# Editing a minibinder against the thioesterase PaaI

The target is PaaI from Mesorhizobium, an acyl-coenzyme A thioesterase with an HGG motif. The site is a stretch of beta strands and adjoining loops, where nonpolar side chains lie among charged ones.

Target sequence: MAVDAADDTDLIADGWQLVRPSAFVDLIGPFYQRRDEGRTRFCFRVQPKHDNTQGRPHGGMILSFLDEALGLSAHFVRPQETFFTIGFDCQLIGGSVIGDLVVAETQVISATRTLMFIRGDCRVGDRVIASASGTWKRVANKSPW

The starting design, a helical minibinder of 63 residues: SEELLRLFEAMSPAQQRKFARFLAIMEGMRQEYEEKGYPEEEVAQASDPEDFIALAKFILSQQ

A model of the two together, with the target as the first chain:
């Protein structure tokens, strides 16, 4: 399987760090992240569990991955705050297949005190397969406990 | 403000609907925070006019 122990070891050796799972990310992941040389990137390996019955990841899997990646980018900029997705648009430009490593690179376009506007592209190798941009909103937090 | 009206009028109908939906979400947050007794600063920031201009500019940039 594409995400067995050997694949995880290879990704970590290459500089990727496991994204801390929520219940949802635990189900659809694993996801990985790296931040180096001013770049913020995320990845996942397409697995059979992502299959849309045609040997390709469901479009919703790509959408979920991008929502997580862009939201984590807001967290990286303001780790003491909580941001929720207000909305984002995604273009599913190309395909991928089971076994592919899907890599997203993200950028914060601009921000206000409570909003962040973030974009990202997904690639398999040099081929862009998806592009997204959207808005994240800071929400009030009562207590971290 | 005059700037917000100008930005809104530059939007397509689809962009205007998106803008209105996002404003409704932020106003809903403001009302919830007010009802739950959050500090006045948090209530004001949930639906801040400065954010409306930034949102309008972002929506226009997505053509």
């Amino acid at each position: 399987m594409a995400v067995d122990a050997a694949d995880d070891t290879d990704l970590i050796a290459d500089g990727w760090q496991l994204v801390r799972p929520s219940a949802f990310v635990d189900l659809i992941g694993p996801f990985y992240q790296r931040r180096d040389e001013g770049r913020t990137r995320f990845c996942f390996r397409v697995q059979p569990k992502h299959d849309n019955t045609q040997g390709r990841p469901h479009g919703g899997m790509i959408l979920s991955f991008l929502d997580e990646a862009l939201g984590l980018s807001a967290h990286f900029v303001r780790p003491q705050e909580t941001f929720f997705t207000i909305g984002f648009d995604c273009q599913l430009i190309g395909g991928s297949v089971i076994g592919d490593l899907v890599v997203a690179e993200t950028q914060v376009i601009s921000a206000t005190r409570t909003l962040m506007f973030i974009r990202g592209d997904c690639r398999v190798g040099d081929r862009v397969i998806a592009s997204a941009s959207g808005t994240w909103k800071r929400v009030a937090n009562k207590s971290p406990w | 403000s005059e700037e917000l009206l100008r930005l809104f009028e530059a939007m397509s109908p689809a962009q205007q609907r998106k803008f209105a939906r996002f404003l409704a979400i932020m106003e809903g947050m403001r009302q919830e925070y007010e009802e739950k007794g959050y500090p006045e600063e948090e209530v004001a920031q949930a639906s801040d006019p400065e954010d409306f201009i930034a949102l309008a500019k972002f929506i226009l940039s997505q053509q």

All the structures and binding effects described here are computed, and none has been measured. Each mutant is made from the best design so far.

## 1. Q45M/A54P

What happens with methionine in helix 3 and proline in helix 4? The mutant is predicted to bind better, and both edits carry forward. Binder M45 trades glutamine's hydrogen bond to target R138 for packing against it, while P54 adds target T112 to its contact with F117. Extra nonpolar contact at either position may explain the gain.

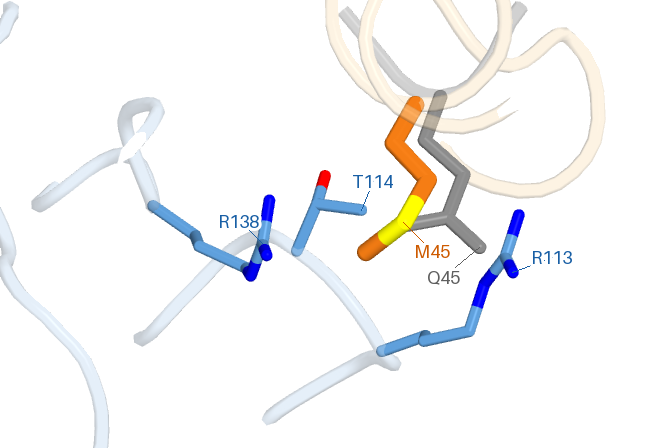
Q45M beside target R113, T114 and R138, with the old side chain gray, the new one orange and target residues blue. Each close-up shows one of several predicted models, with close polar atoms joined by dashes; the text follows the consensus of the predictions, so the two can differ.

## 2. I25L/Y38G

How about leucine in helix 2 and glycine in the following loop? Predicted affinity is far lower. Binder L25 still meets target I86, but G38 has no side chain to rest on target A140. The salt bridge from binder E42 to target R138 also goes, perhaps because glycine loosens the loop.

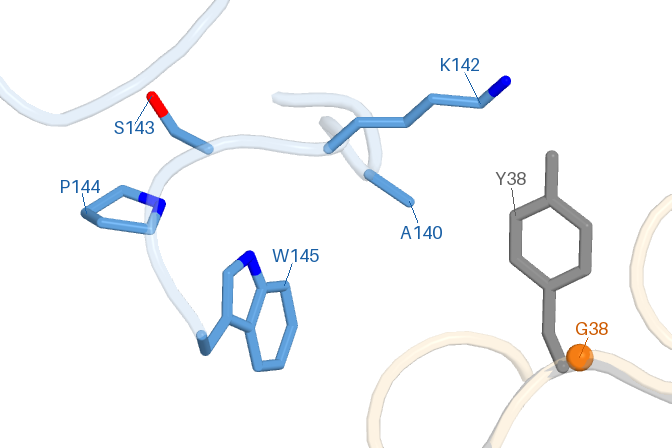
Y38G near target A140 and K142 through W145.

## 3. K18I/M45F

What do isoleucine in helix 2 and phenylalanine in helix 3 bring? Together they are expected to hurt. Binder F45 keeps methionine's partners, whereas uncharged I18 gives up the salt bridge to target D89, the likelier cost.

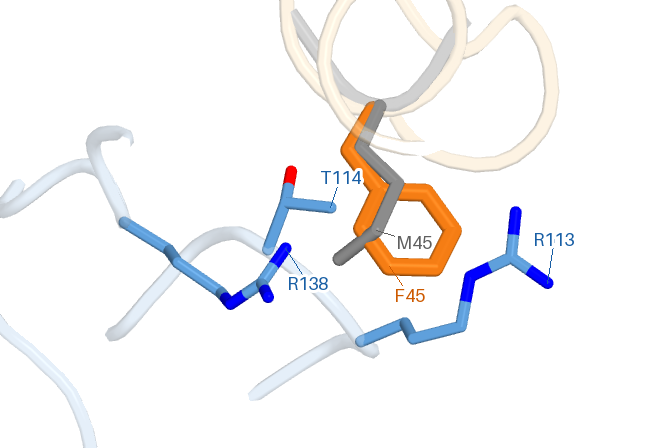
M45F with target R113, T114 and R138.

## 4. F22I/F58M

Can aliphatic side chains stand in for rings in helices 2 and 4? This mutant comes out behind in the prediction. Binder I22 only grazes target I86, and M58 keeps target I109 and F117 but loses S133 and G134. Flat rings may cover these strands more fully.

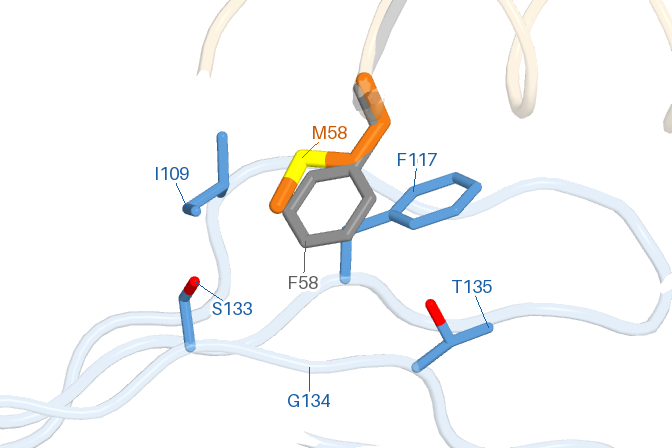
F58M among target I109, F117, S133 and G134.

## 5. L5D/K36N/P54A/L55Q

What if helix 1 takes aspartate, helix 2 asparagine, and helix 4 glutamine beside its original alanine? Predicted affinity is higher, and this becomes the best design so far. Where leucine lay against target F117, binder Q55 hydrogen-bonds to target T135, and binder D51 gains a salt bridge to target K137. These polar pairings plausibly help, since D5 and N36 make no lasting contact and A54 loses target T112, but no edit is tested alone.

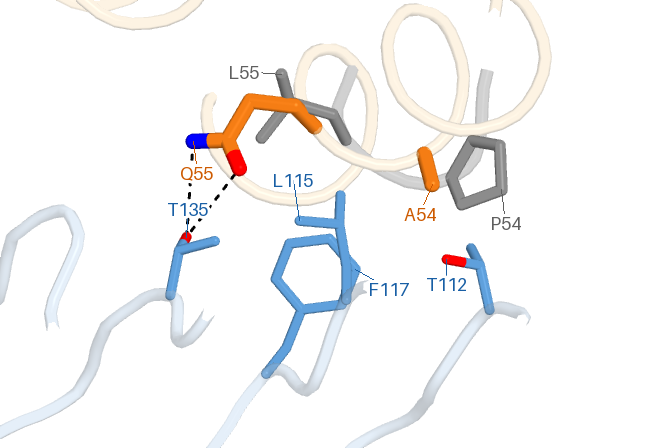
L55Q and P54A with target T112, L115, F117 and T135.

## 6. F22Y/M29I/D51S/F58W

How do helices 2 and 4 take two larger aromatics, an isoleucine and a serine? The mutant is predicted to bind far worse. Binder Y22, I29 and W58 all find packing partners. S51, however, loses aspartate's hydrogen bonds to target T112 and T114 and its salt bridge to K137, suggesting that this spot needs a carboxylate.

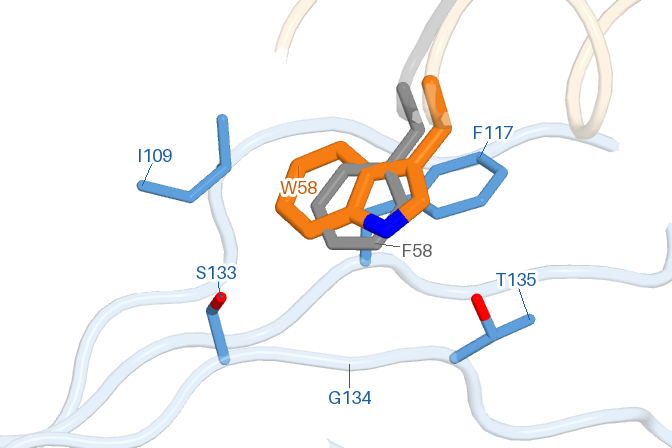
F58W beside target I109, F117, S133 and G134.

## 7. K18E/Y38H/P39D/M45L

What follows from a charge reversal in helix 2, two loop edits and leucine in helix 3? The prediction puts this mutant far behind. Binder E18 now faces target D89 with the same charge, which probably repels it. H38 only brushes target A140, D39 stays off the interface, and L45 shifts from target T114 to R138 and A140. Binder E42 and A46 also lose their bonds to target R138 and K137.

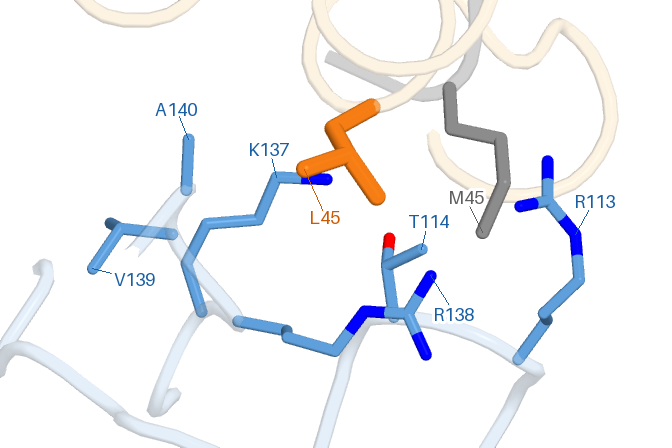
M45L with target T114, K137, R138 and A140.

## 8. K18E/Y33F/A46V/Q62Y

And the same reversal with phenylalanine in helix 2, valine in helix 3 and tyrosine in helix 4? Predicted affinity is again much lower. Besides the like charges at target D89, binder F33 lacks the hydroxyl that bonded to the backbone of target A140. V46 loses its backbone hydrogen bond to target K137, and Y62 bonds to target D89 instead of S133. Any of these could contribute.

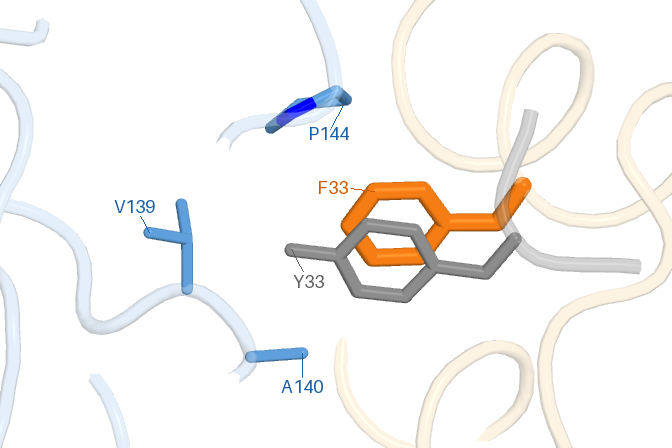
Y33F near target V139, A140 and P144.

## 9. K18R/Y38I/E42M/M45L

What about arginine in helix 2, with nonpolar replacements in the loop and helix 3? The set is expected to hurt badly. Binder R18 preserves the bridge to target D89, and I38 and L45 retain their neighbors. Neutral M42 cannot form glutamate's bridge to target R138, a likely cost, and binder A46 loses its backbone bond as well.

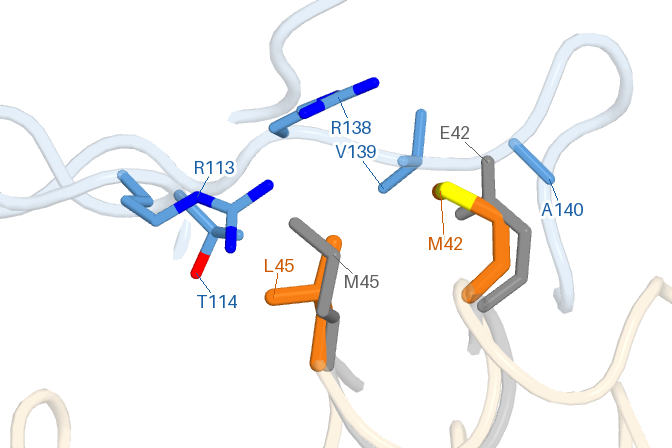
M45L and E42M with target R113, T114, R138 and A140.

## 10. D48R/E50K

Does it matter if two acids around the start of helix 4 turn basic? The mutant is predicted to bind worse. Binder D48 pairs with target R113, so R48 probably turns attraction into repulsion. K50 gives up only a faint contact with that arginine.

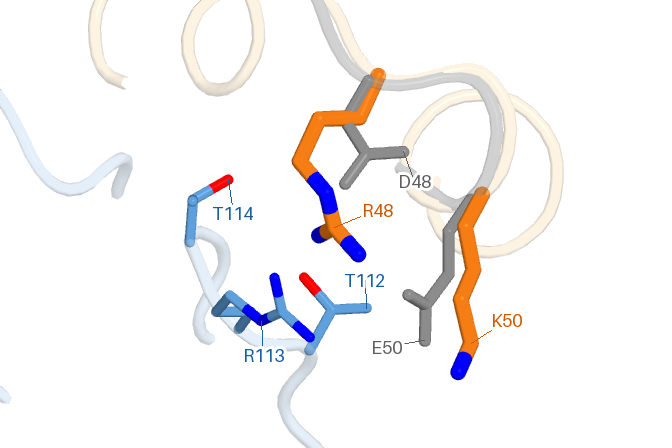
D48R and E50K near target T112, R113 and T114.

## 11. E32K/Y38M

What comes of lysine in helix 2 and methionine in the loop? The pair comes out ahead in the prediction and is kept. Binder position 32, previously free of stable contact, now lies against target P144 and W145. M38 exchanges target A140 for P144, which binder N36 also reaches. Long, flexible side chains may suit these rings, with lysine contributing its hydrocarbon stem.

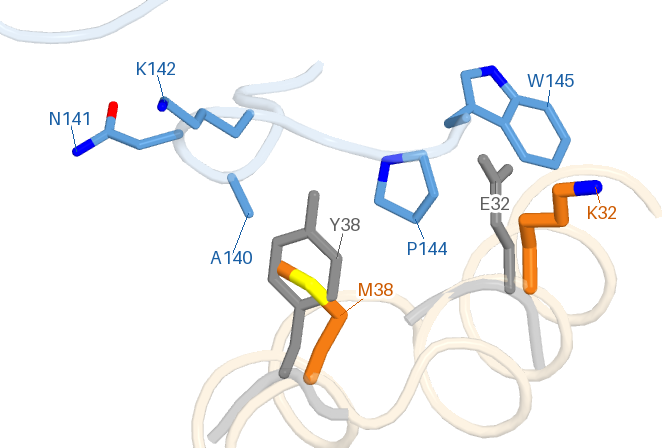
Y38M and E32K with target A140, P144 and W145.

## 12. K18D/Y33E/A46E/Q55T

How do three acids across helices 2 and 3 fare, with threonine in helix 4? Predicted affinity drops sharply. Binder E46 gains a bridge to target R138, but binder E42 loses its own. D18 leaves target D89, E33 forfeits hydrogen bonds to target A140 and S143, and the shorter T55 no longer bonds to target T135. The losses apparently outweigh the gains.

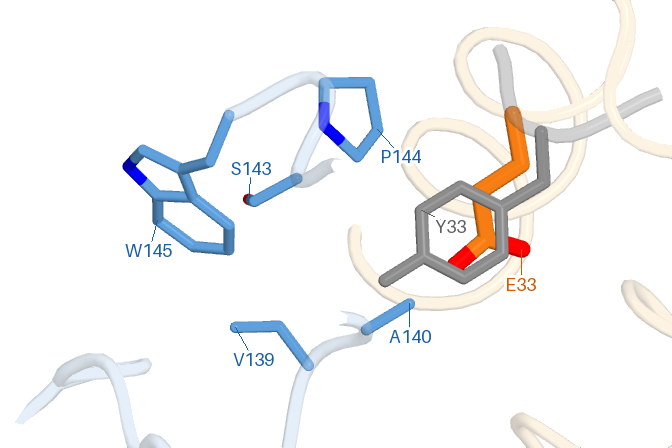
Y33E beside target A140, S143 and P144.

## 13. G28L/A46Y

What if small residues in helices 2 and 3 grow? These edits are expected to hurt. Binder L28 settles on target W145 as binder I25 leaves it. Y46 leans on target K137 but loses the backbone hydrogen bond, possibly because its bulk holds the chains apart.

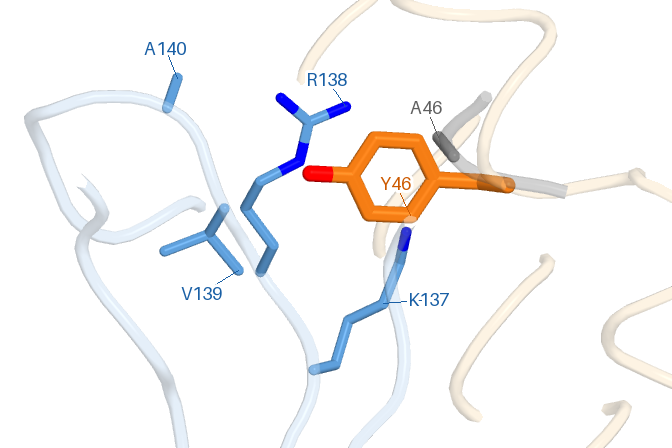
A46Y with target K137 through A140.

## 14. Y33T/A46S/Q55E/F58A

What happens when aromatics in helices 2 and 4 shrink, alongside a new serine and glutamate? The mutant is predicted to bind much worse. It has no reliable placement on the target, so new contacts cannot explain the result. Removing rings that covered target A140 and F117 may weaken both ends of the interface.

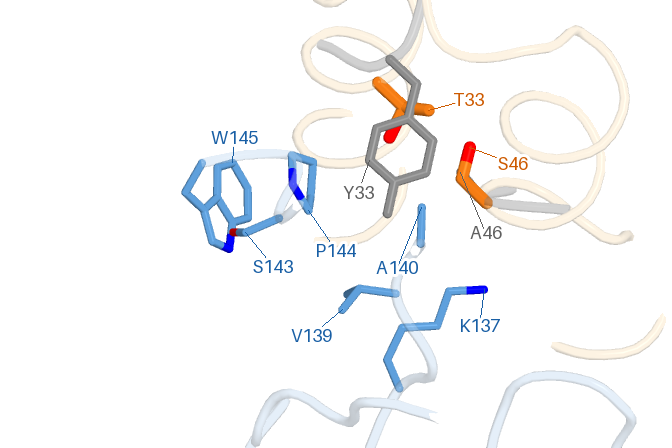
Y33T and A46S with target K137, A140, S143 and P144.

## 15. M29K/Y33I/A54I/Q62L

How about lysine and isoleucine in helix 2, with a more hydrophobic helix 4? This falls far behind in the prediction, again without a trustworthy bound structure. Binder M29 had lain against target K137, where lysine might be repelled, and I33 lacks tyrosine's hydroxyl, but both explanations are conjecture.

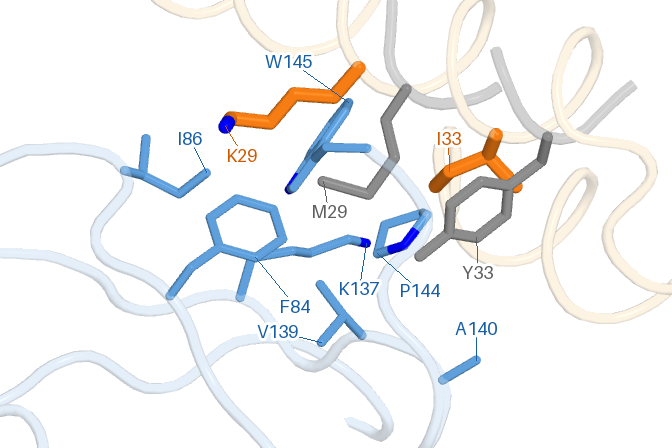
Y33I and M29K with target K137, V139, A140 and W145.

## 16. M38V/Q62Y

What do valine in the loop and tyrosine late in helix 4 do? Predicted affinity is lower. The shorter binder V38 loses target P144, as does binder N36, while Y62 swaps a hydrogen bond to target S133 for contact with I109. Either edit could be responsible.

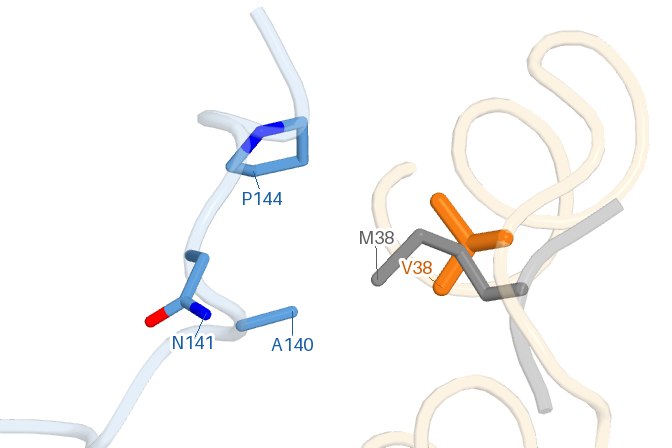
M38V near target A140, N141 and P144.

## What this target wants

The best design overall is mutant 11. It carries L5D/E32K/K36N/Y38M/Q45M/L55Q and is predicted to bind far better than the start.

Final sequence: SEELDRLFEAMSPAQQRKFARFLAIMEGMRQKYEENGMPEEEVAMASDPEDFIAQAKFILSQQ

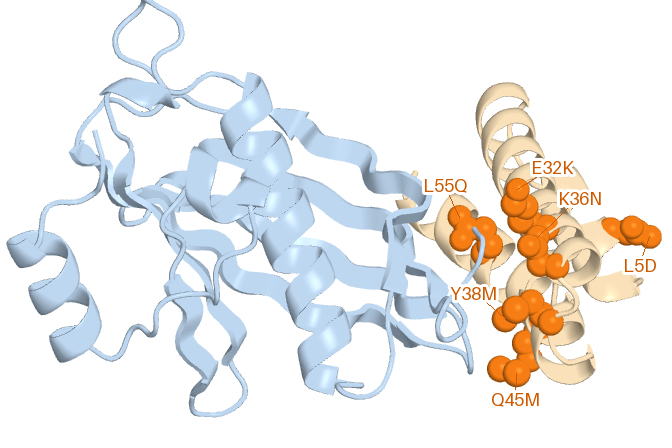
The final complex, with the target pale blue, the binder pale orange and side chains that differ from the start as orange spheres.

Because edits always come in groups, preferences at single positions are inferences. The predictions favor complementary charges: binder K18 opposite target D89, binder E42 at target R138, binder D51 at target K137, and acidic side chains near target R113. Mutants that lose the E42 bridge consistently fall far behind.

Along the strands, they favor phenylalanine at binder positions 22 and 58, with glutamines at 55 and 62 to hydrogen-bond to target T135 and S133. In helix 3, they favor methionine at 45 and a small alanine at 46, both bonding through the backbone to target K137. At the target's tail, they favor binder Y33 for its ring and hydroxyl, with the long K32 and M38 against target P144.

The predictions argue against placing like charges together, adding bulk at binder position 46, using short side chains at 38, or giving up established hydrogen bonds and salt bridges at 33, 42 and 51.